# A minibinder against a Bacillales immunity protein

The starting design was an 81-residue minibinder that rested its third and fourth helices against an Immunity protein 30 domain-containing protein from Bacillales. Every structure and binding effect described here was predicted by computation rather than measured.

Target sequence, possibly a single domain: MYKDLDEFITEYQHTADFWYDVGCVMASEKLSKFGSEDWQELSSIVHNRPLEWQKKLAYCLDTSCNMYELEILLSLLNTEDEELFEICIDTLRSFTTQESKQMILDNPSILNRVNDLLPKAGIVSKKMLEDFLKKLNA

Starting binder sequence: MEEVRRKLEEILKDHIGSEEERRRYIDIILRALEALVENPDDQEALDAFVEVKESLIGPAGKRPARKIVKLADEYLEEELQ

Predicted structure:
Amino acid sequence: MYKDLDEFITEYQHTADFWYDVGCVMASEKLSKFGSEDWQELSSIVHNRPLEWQKKLAYCLDTSCNMYELEILLSLLNTEDEELFEICIDTLRSFTTQESKQMILDNPSILNRVNDLLPKAGIVSKKMLEDFLKKLNA
Amino acid sequence: MEEVRRKLEEILKDHIGSEEERRRYIDIILRALEALVENPDDQEALDAFVEVKESLIGPAGKRPARKIVKLADEYLEEELQ
């Protein structure tokens, strides 16, 4: 299953907007069928894939909001790329359990980096980031 | 504002089949944007935008909601220049 997902993302030749509307839905269907071995293999290869591959995956890692998805998202947040970071933060909004929130809070570099982005963000995006932080501490 | 309305229809049409339901969400979004053009610090309008974005996750999904945030930021940047 993980190999099929990897090939799908790797061979995807359409625009980012098309990924949002069609590609990510198809990737989410594949993710929904993952067993624990598939998650372990995916985790082992994610950081060896190109940045654009990582962005495509990050959009979809809220399919089940399970701990495998959360751990991969948290590992991708170590990226230097601000777009990948923003994608990961937005995907993390779907993780609403107290356990998930605590795992996010256990990474203070994430909170520091979100705070560094606030003055640069657009009006609505800034409000979204502030809301993310508010809900994390609720 | 006519261009923004058209883009919002494009974002939602494949996710929300009911024209009346789409219109309801779009009207809320446009009212919030109109308020933010007049006062970019309008917290009531910002809260309304957050609320409508969160409400869309169920019927439309997370991806259209993300597109709407980006559209809103681009529009406000152009209007407040």
């Amino acid at each position: 299953m993980y190999k099929d997902l990897d090939e799908f993302i790797t061979e995807y030749q359409h625009t980012a907007d098309f990924w949002y509307d069609v590609g990510c839905v198809m990737a989410s269907e594949k993710l929904s069928k993952f067993g624990s071995e598939d998650w372990q293999e995916l985790s082992s290869i994610v950081h060896n894939r190109p940045l654009e591959w990582q962005k495509k995956l990050a959009y979809c890692l809220d399919t089940s909001c399970n701990m495998y998805e959360l751990e991969i998202l948290l590992s991708l947040l170590n990226t230097e790329d601000e777009e990948l970071f923003e994608i990961c933060i937005d995907t993390l909004r779907s993780f609403t359990t107290q356990e998930s929130k605590q795992m996010i809070l256990d990474n203070p570099s994430i909170l520091n980096r979100v705070n560094d982005l606030l003055p640069k963000a657009g009006i609505v995006s800034k409000k979204m980031l502030e809301d993310f932080l508010k809900k994390l501490n609720a | 504002m006519e261009e923004v309305r058209r883009k919002l229809e494009e974002i939602l049409k494949d996710h929300i089949g009911s024209e009346e339901e789409r219109r309801r969400y779009i009207d809320i979004i446009l009212r919030a944007l109109e308020a933010l053009v007049e006062n970019p610090d309008d917290q009531e309008a910002l809260d309304a935008f957050v609320e409508v974005k969160e409400s869309l996750i169920g019927p439309a999904g997370k991806r259209p909601a993300r597109k709407i945030v980006k559209l809103a930021d681009e529009y406000l940047e152009e209007e407040l220049q």

On binder helix 3, Q43, L46, D47 and V50 surrounded target K127, while K53 and E54 formed salt bridges with target D90 and R93. Binder F49 joined V69 and A72 of helix 4 around target V124, and nearby D73 hydrogen-bonded to the target backbone. Further back along helix 4, K62, R63, R66 and K67 faced an acidic and aromatic target surface that included Y20, D21, Y59, D62 and D90.

Each variant was made from, and compared with, the best design so far, called the template.

## The surface around target V124 and K127

The first variant combined V50F in helix 3 with K62R in helix 4 and was a poorer predicted binder. The phenylalanine kept the valine's contacts with target K127 and M128 and also reached D131. The arginine preserved the salt bridge to target D62 and added a hydrogen bond to S94, but binder A72 lost touch with target V124. The bulky ring may have shifted the helices, although neither edit was tested alone.

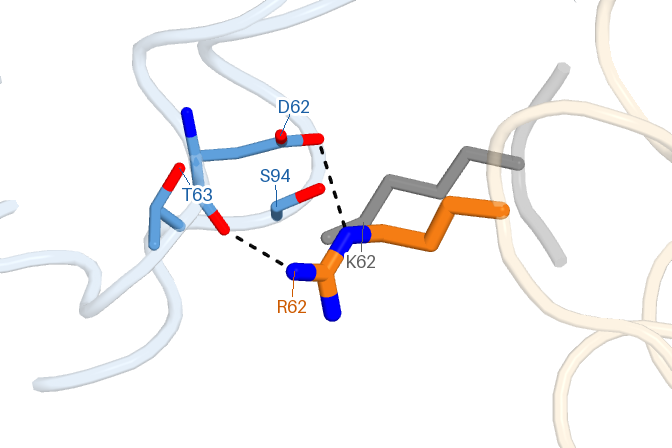
K62R beside target D62, T63 and S94, with the old side chain in gray, the new one in orange and target residues in blue. Dashes in these pictures mark polar contacts in a single prediction; the text follows the consensus of the predictions, so the two can differ.

L46D, in helix 3, was predicted to impair binding severely. The leucine had lain against target K127, and with aspartate the binder could not be placed reliably. An acid beside a lysine can look attractive, but much of a lysine side chain is hydrocarbon, and this position probably served as its nonpolar support.

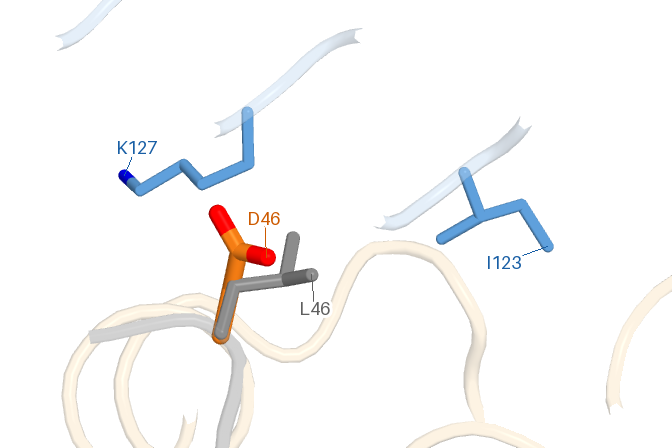
L46D near target I123 and K127, with the variant laid onto the template's pose.

Pairing F49L in helix 3 with A72Y in helix 4 gave a poorer predicted binder. Both positions touched target V124 before and after, so the contacts alone did not explain the decline. Removing a ring on one side of the valine and adding one on another may have spoiled the fit.

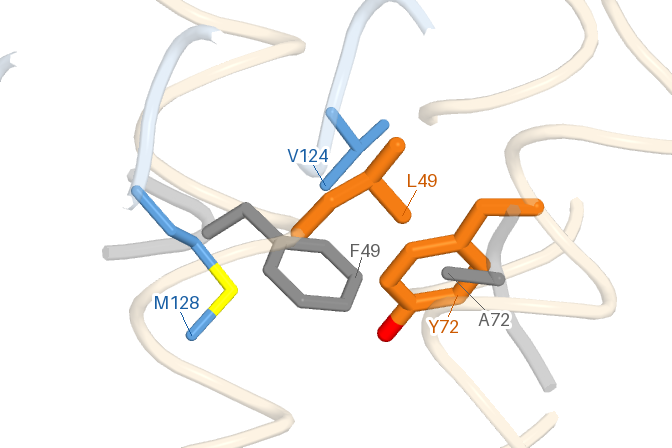
F49L and A72Y with target V124 and M128.

V69F, in helix 4, left predicted binding about the same and was not kept. Like the valine, the phenylalanine lay against target V124 and M128. Elsewhere, binder E54 lost its salt bridge to target R93, and binder R66 its packing against target D90. The site apparently tolerated a larger hydrophobic group without rewarding it.

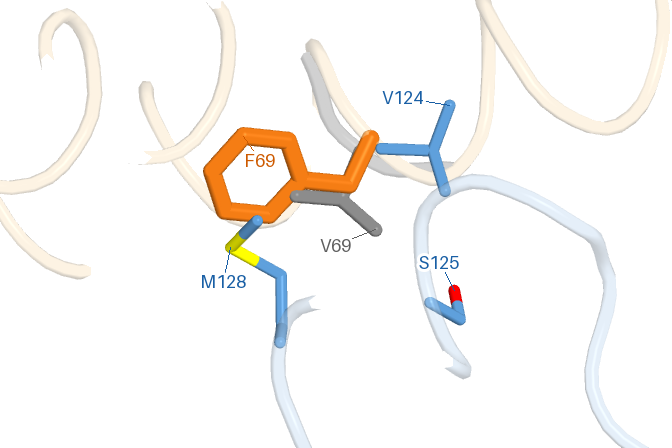
V69F with target V124, S125 and M128, the old binder laid onto the new pose.

Together, D73A and L76A in helix 4 made a far poorer predicted binder, with no dependable placement on the target. Binder D73 had hydrogen-bonded to the backbone of target I123, V124 and S125 and to the S125 side chain, while L76 had covered I123. These target residues begin a helix, where exposed backbone NH groups suit a carboxylate. Losing this cap was a likely cause, though the leucine's share could not be separated.

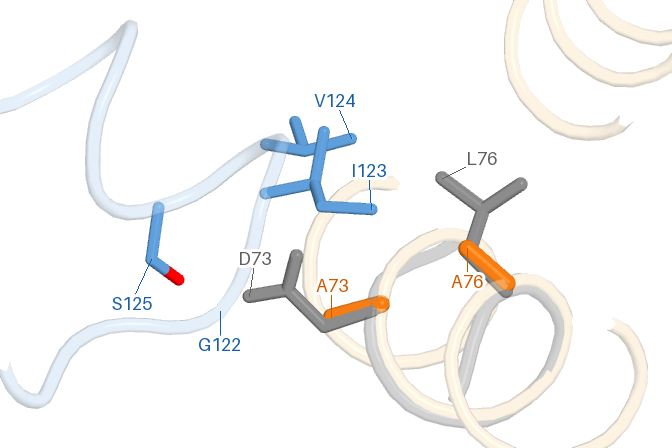
D73A and L76A near target G122, I123, V124 and S125, with the variant laid onto the template's pose.

The variant carrying V50L and D73P was predicted to bind far more weakly. No trustworthy pose emerged to show whether the leucine kept the valine's contacts with target K127 and M128. Proline offers no carboxylate to cap the target helix and tends to distort the helix that carries it, which made D73P the likelier cause, though an unproven one.

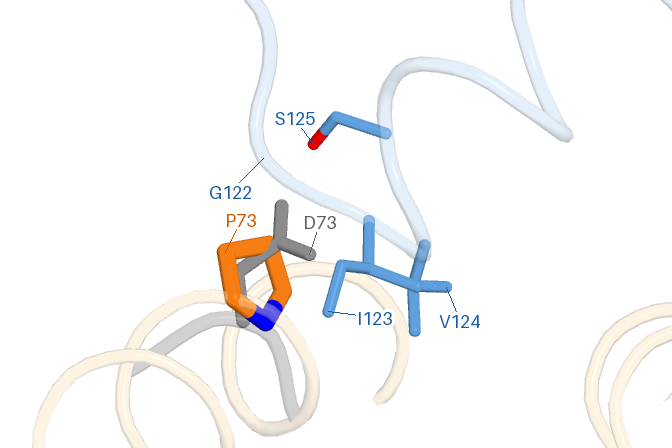
D73P near target G122, I123, V124 and S125, with the variant laid onto the template's pose.

## Helix 3 and its charged neighbours

V50D on its own impaired predicted binding. The aspartate still touched target K127, but it gave up the valine's contact with M128 and brought a negative charge close to target D131. A new contact between binder P40 and target I123 appeared to be too little to offset the repulsion and the lost hydrophobic packing.

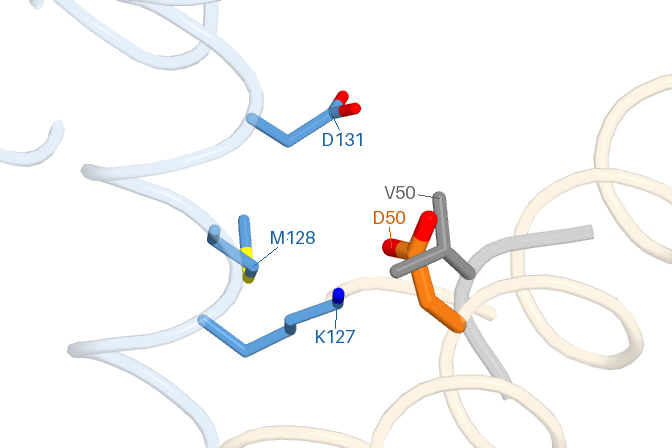
V50D with target K127, M128 and D131.

With F49W and E54D, both in helix 3, predicted binding was essentially unchanged, and the starting design remained the template. The tryptophan stayed on target V124. The aspartate kept the salt bridge to target R93 and added one to K135, but lay near the like charge of D131. Binder V50 gained contact with target D131, while binder V69 traded target M128 for S125. The edits could each have been neutral or could have cancelled.

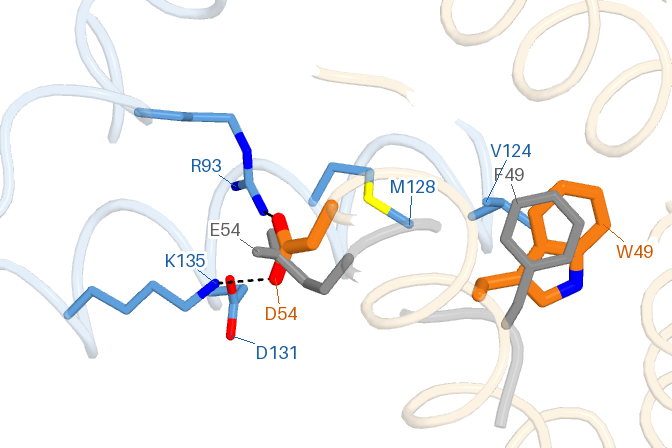
E54D and F49W with target R93, V124, M128, D131 and K135.

K53H, in helix 3, produced a better predicted binder, which became the template. The lysine had paired with target D90 but also held its positive charge near target R93. Histidine, usually uncharged, retained the packing on target M128 without either charge interaction, so relief of repulsion may have outweighed the lost salt bridge. Helix 4 adjusted too: binder K62 gained packing on target Y59 and binder R66 a salt bridge to target E83, while binder R63 lost its hydrogen bond to the backbone of target Y20.

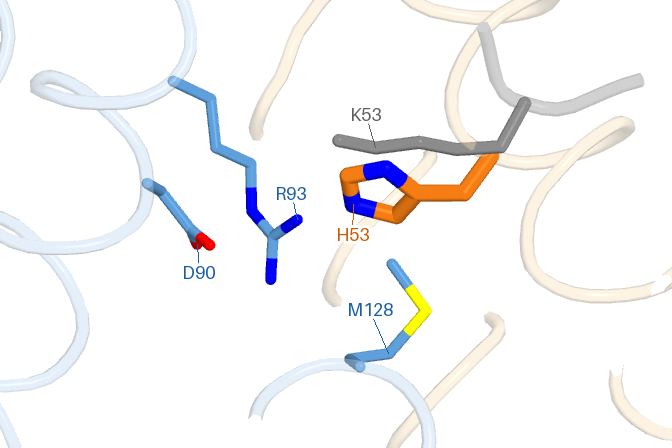
K53H with target D90, R93 and M128.

On this template, L46H was predicted to impair binding. The histidine touched target I123 as well as K127, but the other contacts with that lysine came apart: binder Q43 lost its hydrogen bond, D47 its salt bridge and V50 its packing. In keeping with the L46D result, leucine seemed to hold the lysine where its other partners could reach it.

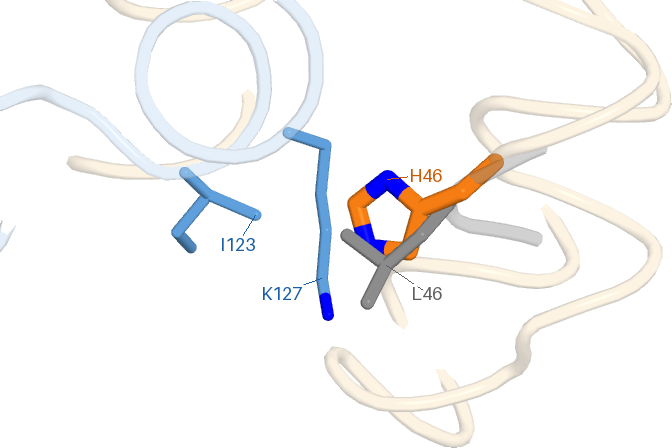
L46H with target I123 and K127.

## The surface from target D17 to R93

K62R and R63Y, neighbours in helix 4, together improved predicted binding, and both were carried forward. R62 kept the lysine's contacts with target Y59 and D62, and its broad guanidinium-bearing side chain also lay against D90 and T91 and hydrogen-bonded to S94. Y63 exchanged a salt bridge to target D17 for a hydrogen bond and packed against D17, Y20 and Y59, a setting suited to an aromatic ring with a polar tip. Binder R66 also gained a salt bridge to target E86. K62R had appeared in a poorer variant alongside V50F, but neither pairing isolated its effect.

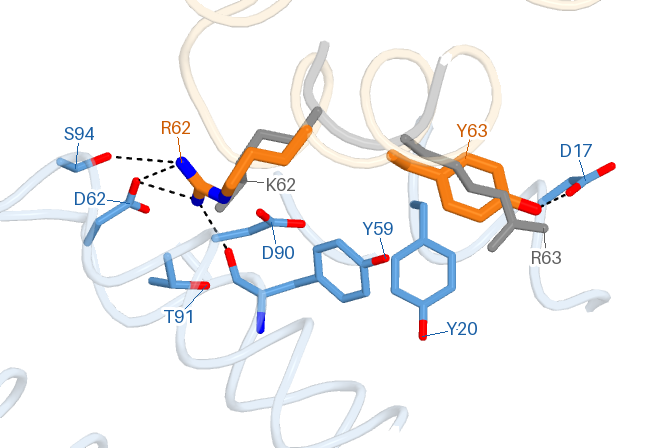
K62R and R63Y with target D17, Y20, Y59, D62, D90, T91 and S94.

E54D, now made alone, gave a better predicted binder and entered the template. By this stage the glutamate had been pairing with target K135, close to D131. The shorter aspartate bridged both target R93 and K135, although D131 remained near. Binder H53 also gained hydrogen bonds to target D90 and R93, and binder R62 one to the D90 backbone. This network plausibly explained the gain. The earlier neutral result had included F49W and lacked the subsequent edits, and either difference could have mattered.

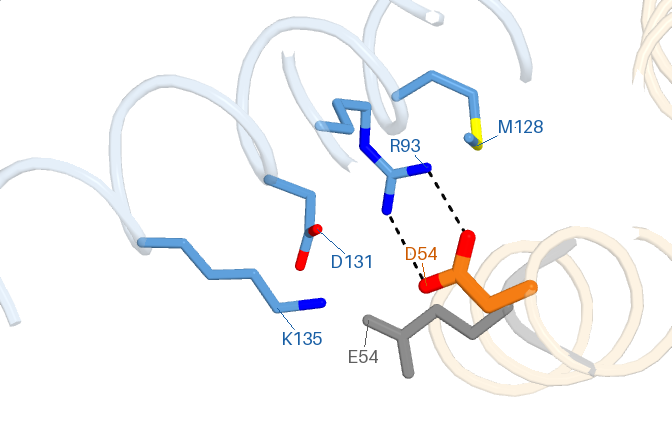
E54D with target R93, M128, D131 and K135.

## The rim of the interface

D14N in a loop, combined with L80H in helix 4, was predicted to impair binding. Binder D14 had no lasting contact with the target, and the asparagine only grazed target D21. Position 80 brushed target I123 with either side chain. Further away, binder H53 lost its hydrogen bond to target R93 and binder R62 its salt bridge to target D90, suggesting an indirect effect of one edit or both.

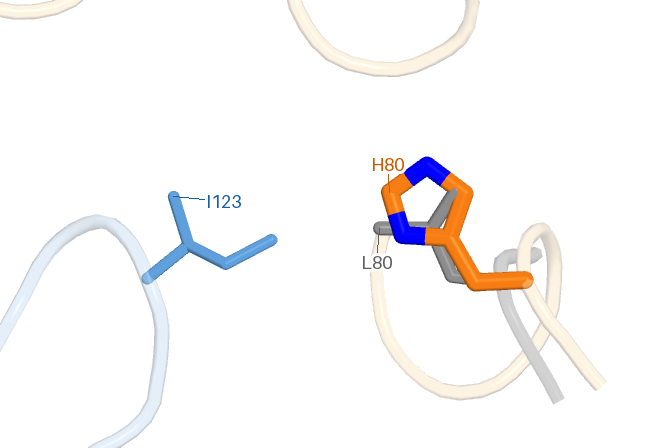
L80H beside target I123.

I57V, in helix 3, made no appreciable difference to predicted binding and was not retained. The isoleucine had no persistent partner on the target, and the valine just skimmed target D62. A side chain shorter by one carbon apparently mattered little here.

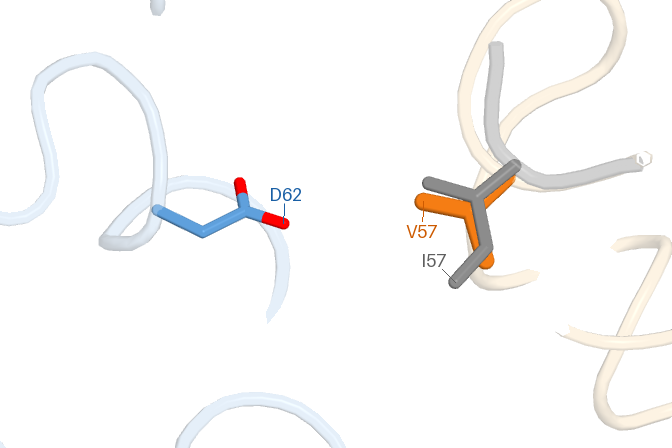
I57V beside target D62.

L80A, near the binder's C terminus, yielded a much poorer predicted binder. Losing the leucine's glancing contact with target I123 hardly accounted for so large an effect. Binder H53 also lost its hydrogen bonds to target D90 and R93, and binder R62 its bond to the D90 backbone, while R62 and Y63 gained backbone hydrogen bonds with target Y59. The leucine may have supported the binder's own fold or seating, which would also fit the variant containing L80H.

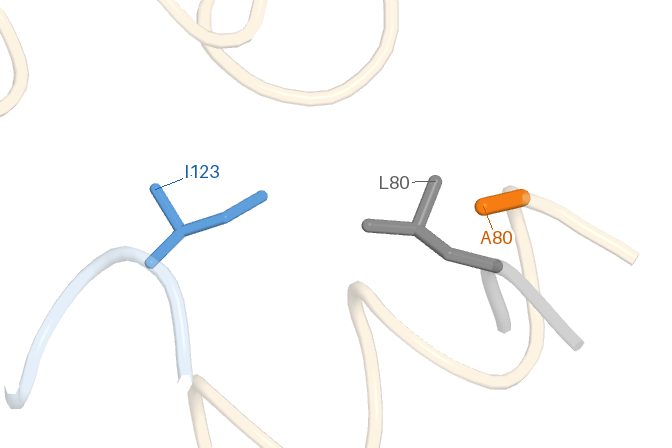
L80A beside target I123.

A48V, in helix 3, impaired predicted binding. Neither side chain engaged the target consistently, yet binder V50 left target M128, binder H53 lost its hydrogen bond to target R93, and binder R62 lost its bond to the backbone of target D90. Binder L46 and P59 gained contacts with target V124 and C24, respectively. Valine is bulkier than alanine and less suited to a helix, and it may have displaced helix 3.

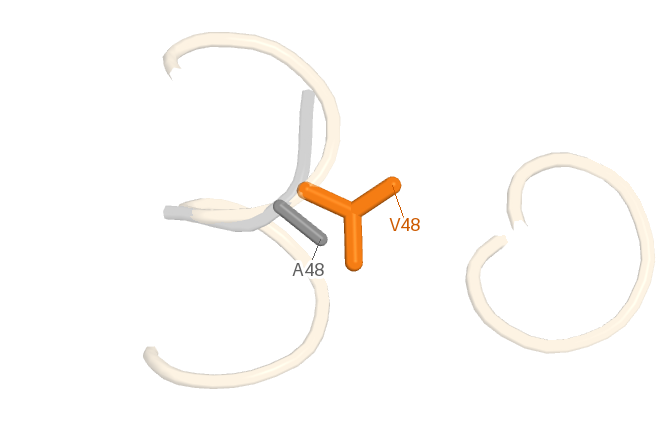
A48V, with no target residue close enough to be drawn.

## The interface as a whole

The best design overall carried K53H, E54D, K62R and R63Y. It was a far better predicted binder than the starting design, and its interface was modelled with confidence.

Final binder sequence: MEEVRRKLEEILKDHIGSEEERRRYIDIILRALEALVENPDDQEALDAFVEVHDSLIGPAGRYPARKIVKLADEYLEEELQ

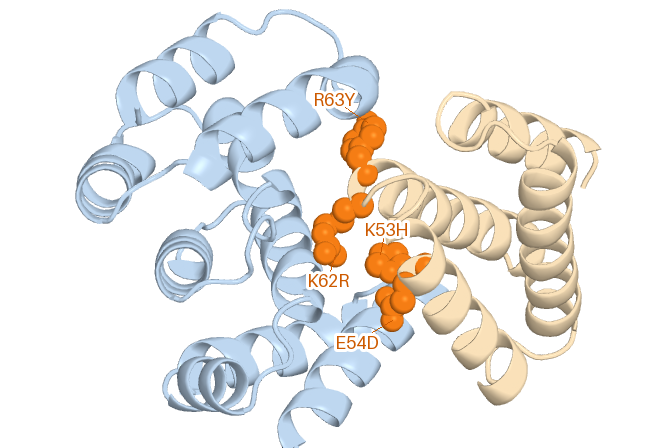
The final complex, with the target in pale blue, the binder in pale orange and side chains that differ from the start as orange spheres.

The predictions favored a binder that capped the target helix beginning at I123 with an aspartate at position 73 and covered it with nonpolar side chains. Binder F49, V69, A72 and L76 lay around target I123 and V124, while binder L46 and V50 supported target K127 beside its polar partners, binder Q43 and D47. Where target D90, R93 and K135 presented mixed charges, the preferred binder residues were a hydrogen-bonding histidine at 53 and a short acid at 54. Arginine at 62 and tyrosine at 63, as a pair, suited the acidic and aromatic surface around target D17, Y20, Y59 and D62.

On the binder, the predictions argued against polar replacements at 46, an acid at 50, the pairing of F49L with A72Y, and combinations that removed D73. Larger rings at 49 and 69 brought no evident gain. Binder A48 and L80 were best left in place, even though they made little or no contact with the target.